# Reading a minibinder interface on ribosomal protein eL30

The starting design is a 68-residue minibinder whose two helices, joined by a loop, lie against a helical face of the eukaryotic large ribosomal subunit protein eL30.

Target sequence: MTAAKKASKKQQENINSRLALVMKSGKVVLGLRQTLKSLRQGKAKLVILASNTPALRKSTIEYYSMLSKSGVHHYGGNNIELGTACGRHFKICSMAVLDAGDSDIVRETAKA

Starting design: SEAEKERRVRALFAKFFRDMDRIEAEVAAERGGPAEPEEEPEEMEAEMNAGVDPAMVELHAEIDAVLQ

Folding the sequences together gives this model.
Amino acid sequence: MTAAKKASKKQQENINSRLALVMKSGKVVLGLRQTLKSLRQGKAKLVILASNTPALRKSTIEYYSMLSKSGVHHYGGNNIELGTACGRHFKICSMAVLDAGDSDIVRETAKA
Amino acid sequence: SEAEKERRVRALFAKFFRDMDRIEAEVAAERGGPAEPEEEPEEMEAEMNAGVDPAMVELHAEIDAVLQ
């Protein structure tokens, strides 16, 4: 494993840990419709998009997130991996963090 | 002006959100009631997305027209 690939894997494992914590201690919504509703209501602090989210949906979310000043994180894994990271049995292509709880996921992803 | 373009784009998103609400209501009525919104079952999310994706295509076409 190259040094660059090892560092990328480590970064994804760190975000997965923060996701698990926000699922336990915070408040999130899962799925395209709930993500868009959270953005409309101004409740979304951070939106997370799987790497295989269709470009149309990704562009829509990115555009409105810019207008509403919400953060967007492009998750390195696909929708299966994001679903697993959230402790779910279904694919998650997009999700929104409404309350980070004990997690620093909002602060740490905003630095990037 | 850039401010006017942003205002028009925001209005286009407002229309899109109303379209999304309408599509959701139509899908829920056909299923005999809404699913819990916190976690969306795969079947309901897929049916919803089939109606929402065309609305997104139209939204982006309208945004492109505003920005030209």

On binder helix 1, V9, F13, F16, F17 and M20 cover a surface formed by target L36, Y63, Y64 and L67. Helix 2 sets M56 and H60 against target L56 and T60, while acidic binder residues pair with target R33, K37, R40 and R57.

All structures and effects on binding here are computational predictions, and none is a measurement. Each round mutates the best design so far, called the template.

## The loop and the target's basic edge

Round 1. Binder E36, in the loop, has no lasting contact with the target. How does E36P stack up against the template on binding?

Result: Roughly level in the prediction, so the template stays. Proline makes no lasting contact either, and new contacts from binder E42 and E45 bring no evident benefit.

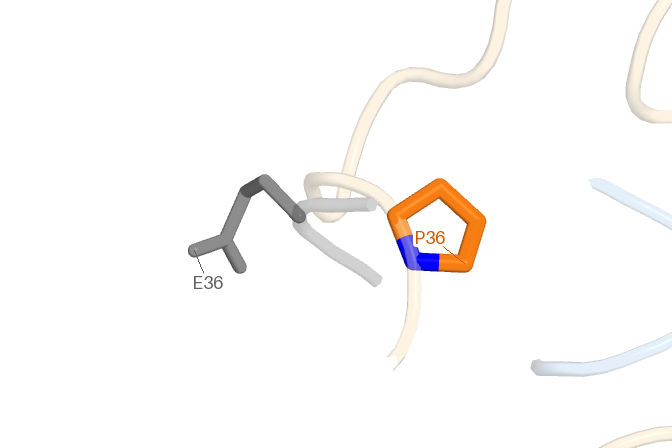
E36P, with the old binder laid onto the new pose and no target residue near enough to draw; close-ups show old side chains in gray, new ones in orange and target residues in blue. Dashes in these pictures mark polar contacts in a single prediction; the text counts only contacts that most of the models share.

Round 2. On helix 1, binder F17 rests against target L36, R40 and Y64; on helix 2, E45 grazes target G31 and L32. Do F17E and E45V make a better binder?

Result: No, a worse one is predicted. E17 forms a salt bridge with target R40 and a hydrogen bond with Y64 but leaves L36, while binder D21 loses its bridge to R40. V45 has no stable contact. Polar contacts may be a poor substitute for the ring's packing, though the mutations are not separated here.

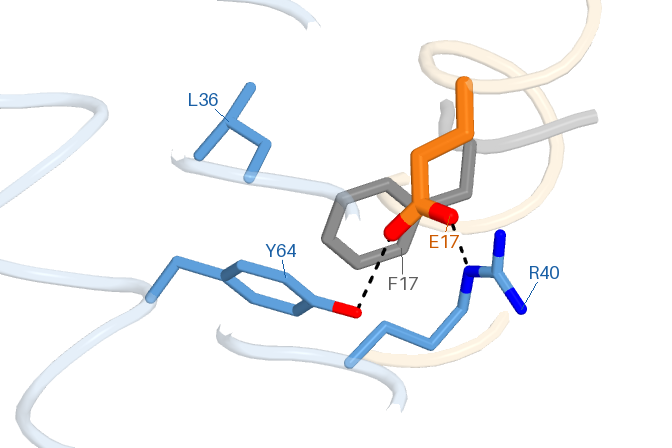
F17E with target L36, R40 and Y64.

Round 3. On helix 2, binder E45 brushes target G31 and L32, and N49 leans on target R57. Would a variant with E45V and N49D be preferred for engaging the target?

Result: Yes, it is predicted to bind better and becomes the template. D49 meets target L32 and forms a salt bridge with R33, which V45 only skims. Binder M20 also reaches target R33 and K37. An acid plausibly suits this basic edge, but the gain belongs to the pair.

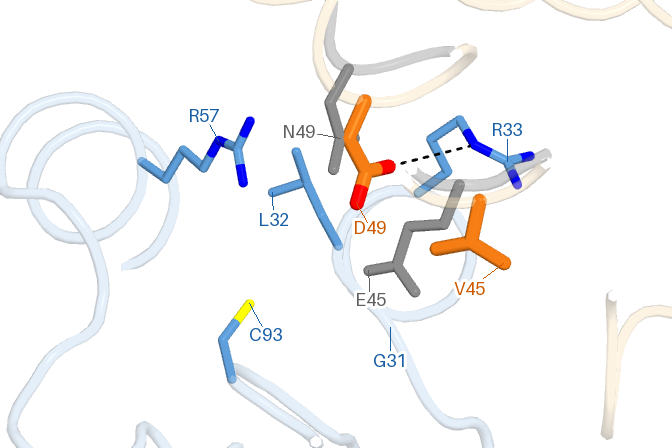
N49D and E45V with target G31, L32, R33 and R57.

## The hydrophobic center and its flanks

Round 4. Binder F13 sits among target Y63, Y64 and L67, and binder M56 among target L32, L56, R57 and T60. How does F13L with M56W compare with the template?

Result: Far behind in predicted binding. The variant cannot be placed reliably on the target, so its contacts are unknown. Lost aromatic surface, crowding by tryptophan, or both could be responsible.

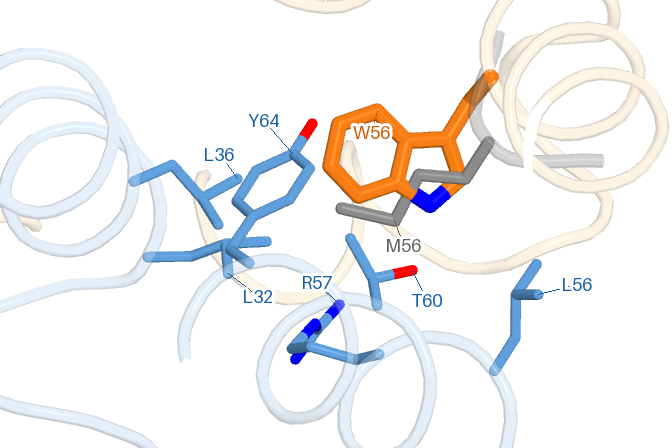
M56W with target L32, L56, R57 and T60.

Round 5. Binder H60, on helix 2, touches target S59 and hydrogen-bonds to T60. Does H60L make this a better binder?

Result: No, a far worse one by prediction, with no trustworthy bound arrangement. A leucine side chain cannot hydrogen-bond, which suggests that this hydroxyl-bearing patch needs a polar partner.

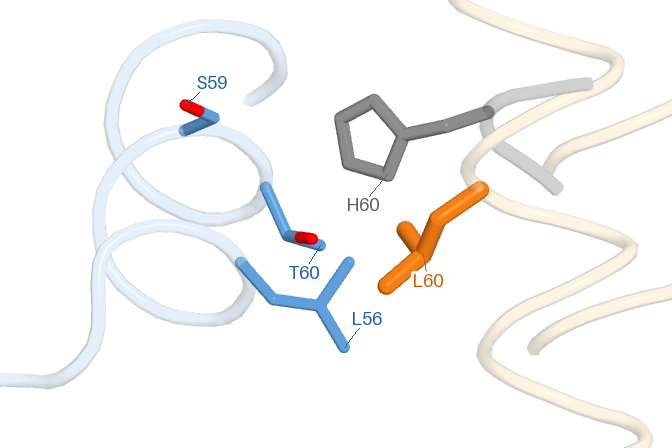
H60L laid onto the earlier design's pose, with target L56, S59 and T60.

Round 6. Binder F17 covers target L36, R40 and Y64, while I63 on helix 2 meets target Y63. Would F17I with I63F be preferred over the template?

Result: No, the template is expected to bind far better, and the variant's placement is uncertain. As in round 2, losing the F17 ring may cost packing, but the added bulk at binder position 63 could also interfere.

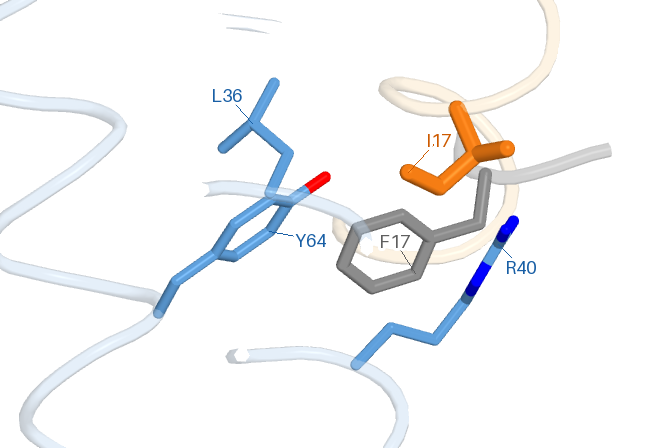
F17I with target L36, R40 and Y64.

Round 7. Binder M48, on helix 2, lies along target R33. How does M48E stack up against the template?

Result: Behind it in modelled binding. E48 finds no regular partner, binder E40 loses its salt bridge to target R33, and binder E39 leaves target R88 and F90. Methionine probably supports the arginine's hydrocarbon stem, whereas another acid may repel the acidic loop.

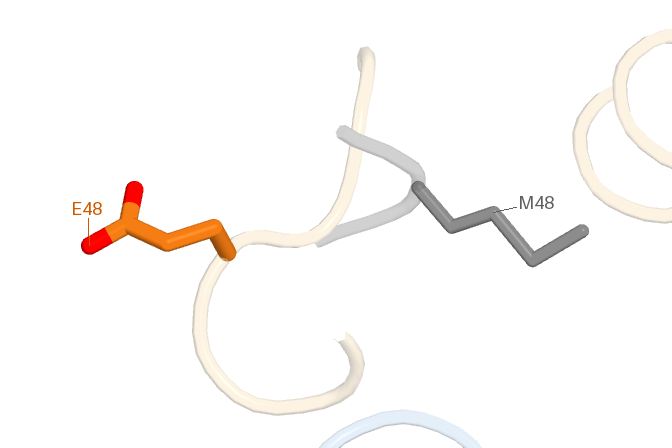
M48E, with the old binder laid onto the new pose and no target residue near enough to draw.

Round 8. Binder F13 contacts target Y63, Y64 and L67, and binder M48 contacts target R33. Do F13I and M48T improve the binder?

Result: No, predicted binding is far worse, and no dependable pose emerges. Both replacements are smaller and branch close to the backbone, so either may fall short of the surface its predecessor covers.

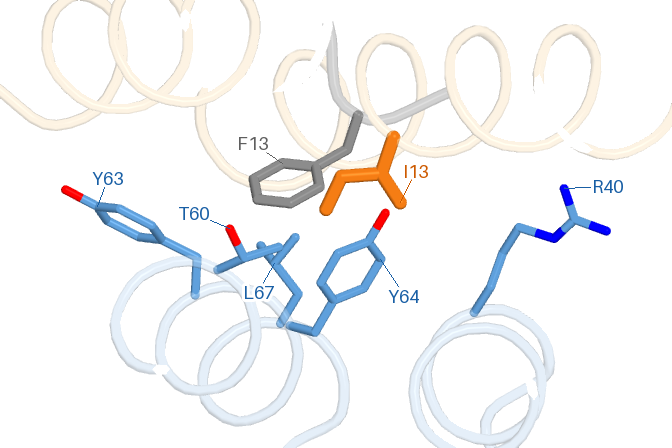
F13I with target T60, Y63, Y64 and L67.

Round 9. On helix 1, binder M20 spans target R33, L36 and K37; on helix 2, V52 has no consistent contact. Would M20Q with V52W be preferred for engaging the target?

Result: No, the template has better computed binding. Q20 disengages, W52 takes over its former target partners, and binder F16 loses target L36. Covering the same residues with a rigid ring from the other helix apparently does not reproduce methionine's fit, although either mutation could carry the cost.

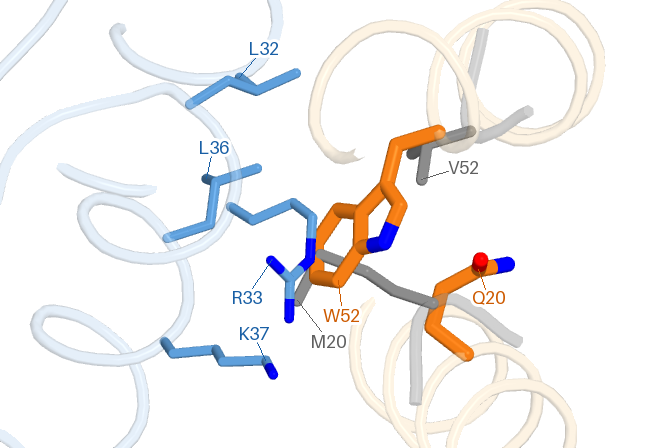
V52W and M20Q with target L32, R33, L36 and K37.

Round 10. Binder P54, in helix 2, makes no sustained target contact. How does P54L compare with the template on binding?

Result: Ahead in the prediction, so P54L is carried forward. L54 also stays off the target. Binder E24 gains packing against target R33, while binder E39 and V57 lose contacts. These changes offer no clear explanation; removing a proline may steady the helix by restoring a backbone hydrogen bond.

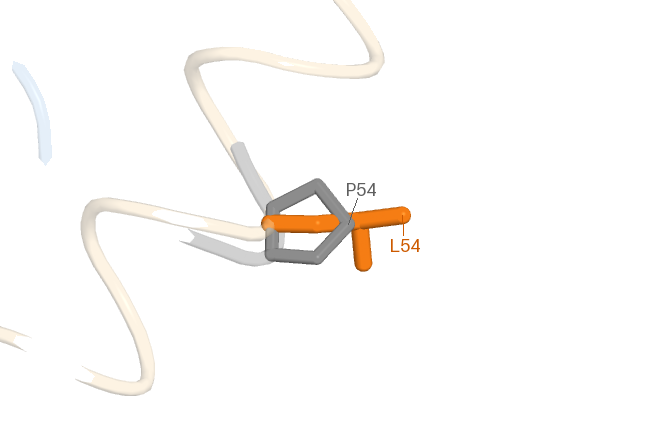
P54L, with no target residue near enough to draw.

## Around target R33 and Y63

Round 11. Binder V9, on helix 1, touches target Y63, and binder V52 now touches target R33. Do V9I and V52I make a better binder?

Result: No, predicted binding is about the same, and the template stays. Each isoleucine keeps the valine's partner, though binder M20 loses target K37 and binder D49 loses its salt bridge. Both sites seem to tolerate one extra carbon.

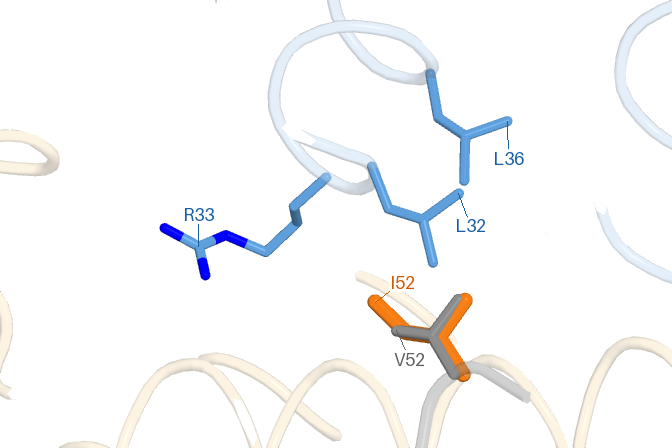
V52I with target L32, R33 and L36.

Round 12. Binder M20 fits against target R33, L36 and K37. Would M20W be preferred over the template?

Result: No, the template is predicted to bind far better. W20 reaches target L32, R33 and L36, but the pose shifts. Binder F16 leaves target L36, and binder E24 and E40 lose salt bridges to target K37 and R33, respectively. The site seems to suit a flexible, nonpolar chain of moderate size.

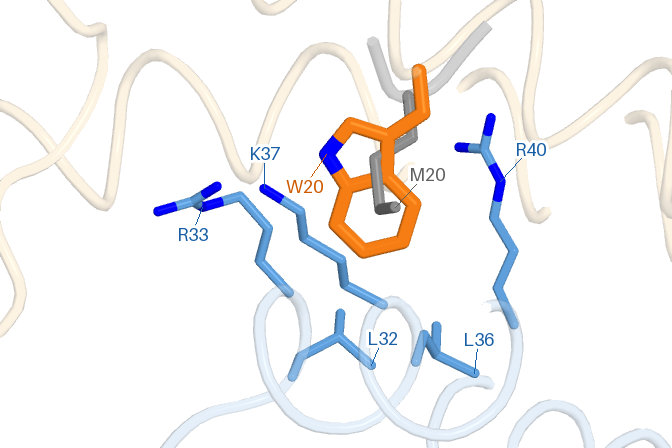
M20W with target L32, R33, L36 and K37.

Round 13. Binder D49 rests on target L32 and pairs with target R33. How does D49F stack up against the template?

Result: Far behind in computed binding. F49 lies against target R33 with no charge to offer, while binder M20, M48 and V52 all lose contact with that arginine. The ring probably disrupts the packing around it, a wider loss than the salt bridge alone.

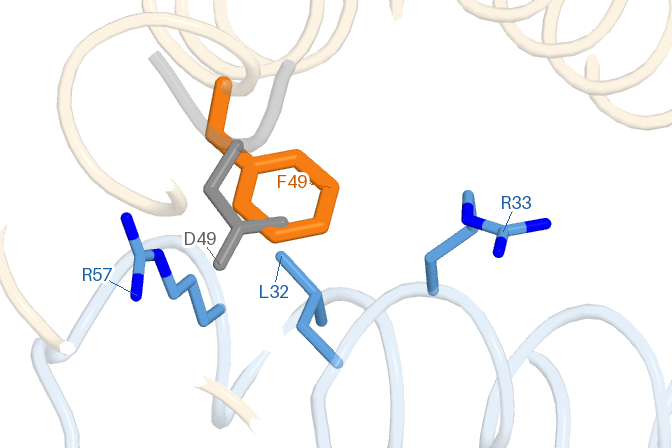
D49F with target L32, R33 and R57.

Round 14. Binder F13 nestles against target Y63, Y64 and L67. Does F13W make this a better binder?

Result: No, it is modelled as a worse one. W13 keeps those partners and adds target T60, but binder E6 loses its packing on target L67, and binder R10 loses its hydrogen bond to that residue's backbone. The larger ring may lift the start of helix 1 away.

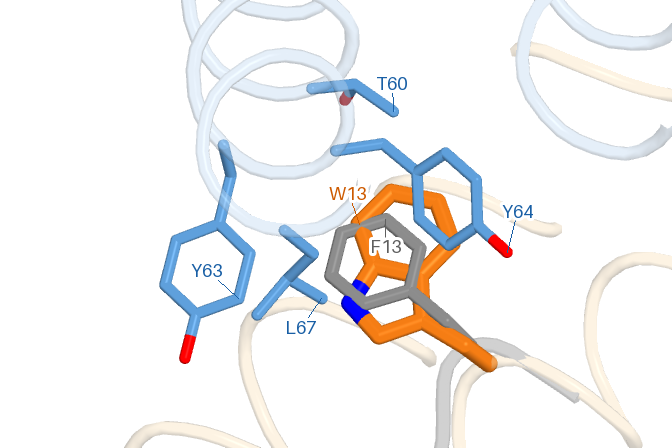
F13W with target T60, Y63, Y64 and L67.

Round 15. Binder V52 sits against target R33. Would V52I alone be preferred for engaging the target?

Result: No, neither design is predicted to bind better, so the template stays. I52 keeps target R33 and adds L32, while binder D49 again loses its salt bridge. The gain and loss may offset each other.

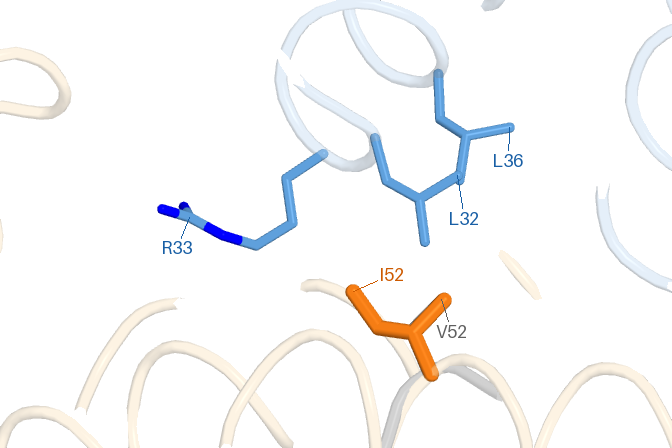
V52I with target L32, R33 and L36.

## Along helix 1 and into the loop

Round 16. Binder R31, late in helix 1, has no persistent target contact. How does R31F compare with the template?

Result: Ahead in predicted binding, and R31F joins the template. F31 has no persistent contact either, and the interface is otherwise unchanged, so the contacts do not explain the gain.

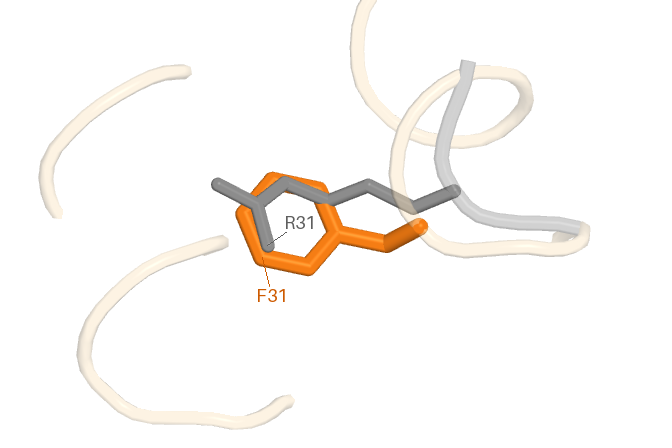
R31F, with no target residue near enough to draw.

Round 17. Binder E24, on helix 1, lies against target R33 and forms salt bridges with R33 and K37. Does E24L improve the binder?

Result: No, weaker binding is expected. L24 still touches target R33 but cannot pair with a charge. Binder M20 loses target R33 and K37, and binder D49 loses target L32. The acid likely helps hold these basic side chains where its neighbors can reach them.

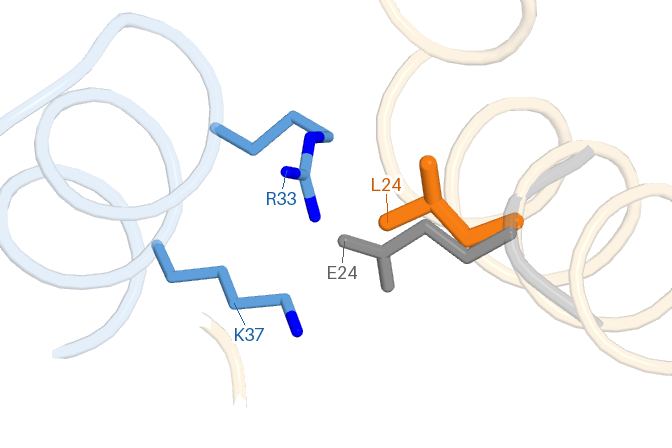
E24L with target R33 and K37.

Round 18. Binder E24 pairs with target R33 and K37, and E40 in the binder's loop also pairs with R33. Would E24L with E40K be preferred over the template?

Result: No, the template's predicted binding is far better. L24 still touches target R33, and K40 brings a positive charge close to it. Binder D49 leaves target L32 and R33 for R57. Since E24L alone costs less, E40K appears to add to the damage, probably through repulsion.

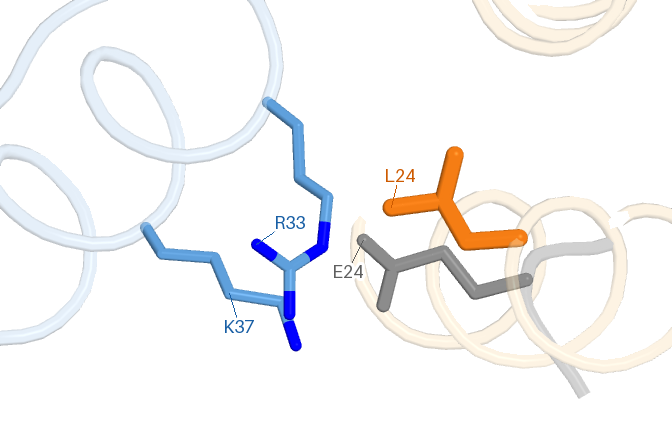
E24L in the double mutant, with target R33 and K37.

Round 19. Binder V9 rests on target Y63. How does V9W stack up against the template?

Result: Far behind in modelled binding. W9 keeps target Y63, binder F13 gains target T60, and binder H60 gains target Y63. These contacts do not account for the drop. With isoleucine tolerated in round 11, excess bulk is a plausible cause.

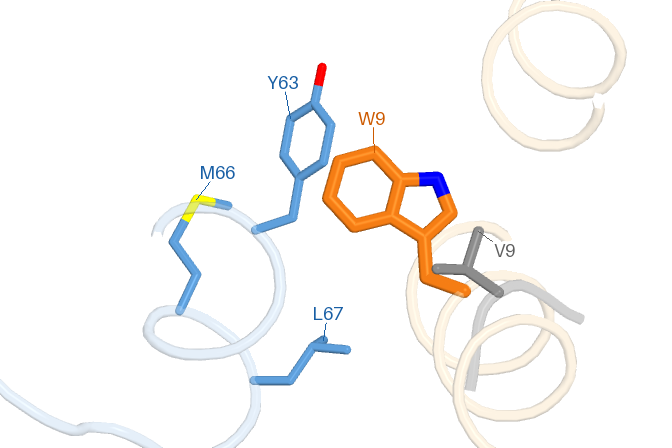
V9W with target Y63, M66 and L67.

## The whole interface

The best design of the series is the round 16 template, carrying R31F, E45V, N49D and P54L. It is predicted to bind far better than the starting design, with a confidently modelled interface.

Final design: SEAEKERRVRALFAKFFRDMDRIEAEVAAEFGGPAEPEEEPEEMVAEMDAGVDLAMVELHAEIDAVLQ

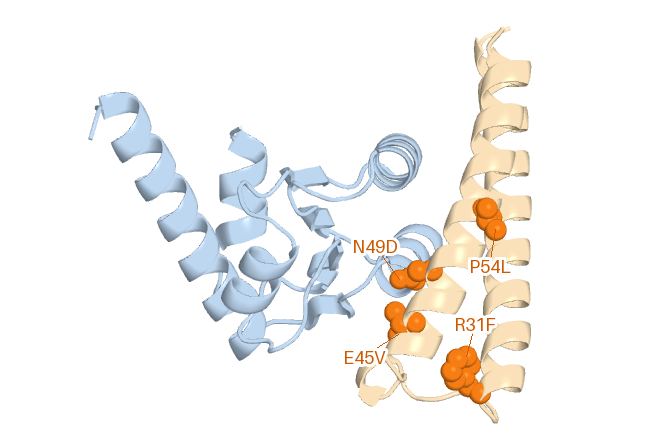
The final complex, with the target in pale blue, the binder in pale orange and side chains that differ from the start as orange spheres.

Against this target, the predictions favor a closely fitted nonpolar center. That means phenylalanine at binder positions 13 and 17, over target L36, Y63, Y64 and L67, flexible methionine at binder positions 20 and 48, and modest aliphatic side chains at 9 and 52. Binder F16, M56 and I63 complete the packing, although none of these, nor F17, is mutated alone.

Around that center, they favor a hydrogen-bonding side chain at binder position 60, facing target T60, and acids at binder positions 24, 40 and 49, surrounding target R33. Binder D21 and D53 likewise pair with target R40 and R57. Away from the contacts, they prefer leucine to proline at binder position 54 and phenylalanine to arginine at 31.

They disfavor tryptophan at binder positions 9, 13 and 20, phenylalanine at 49, an acid in place of M48, and positive charge beside target R33. Above all, they favor side chains that fit while leaving their neighbors' contacts intact.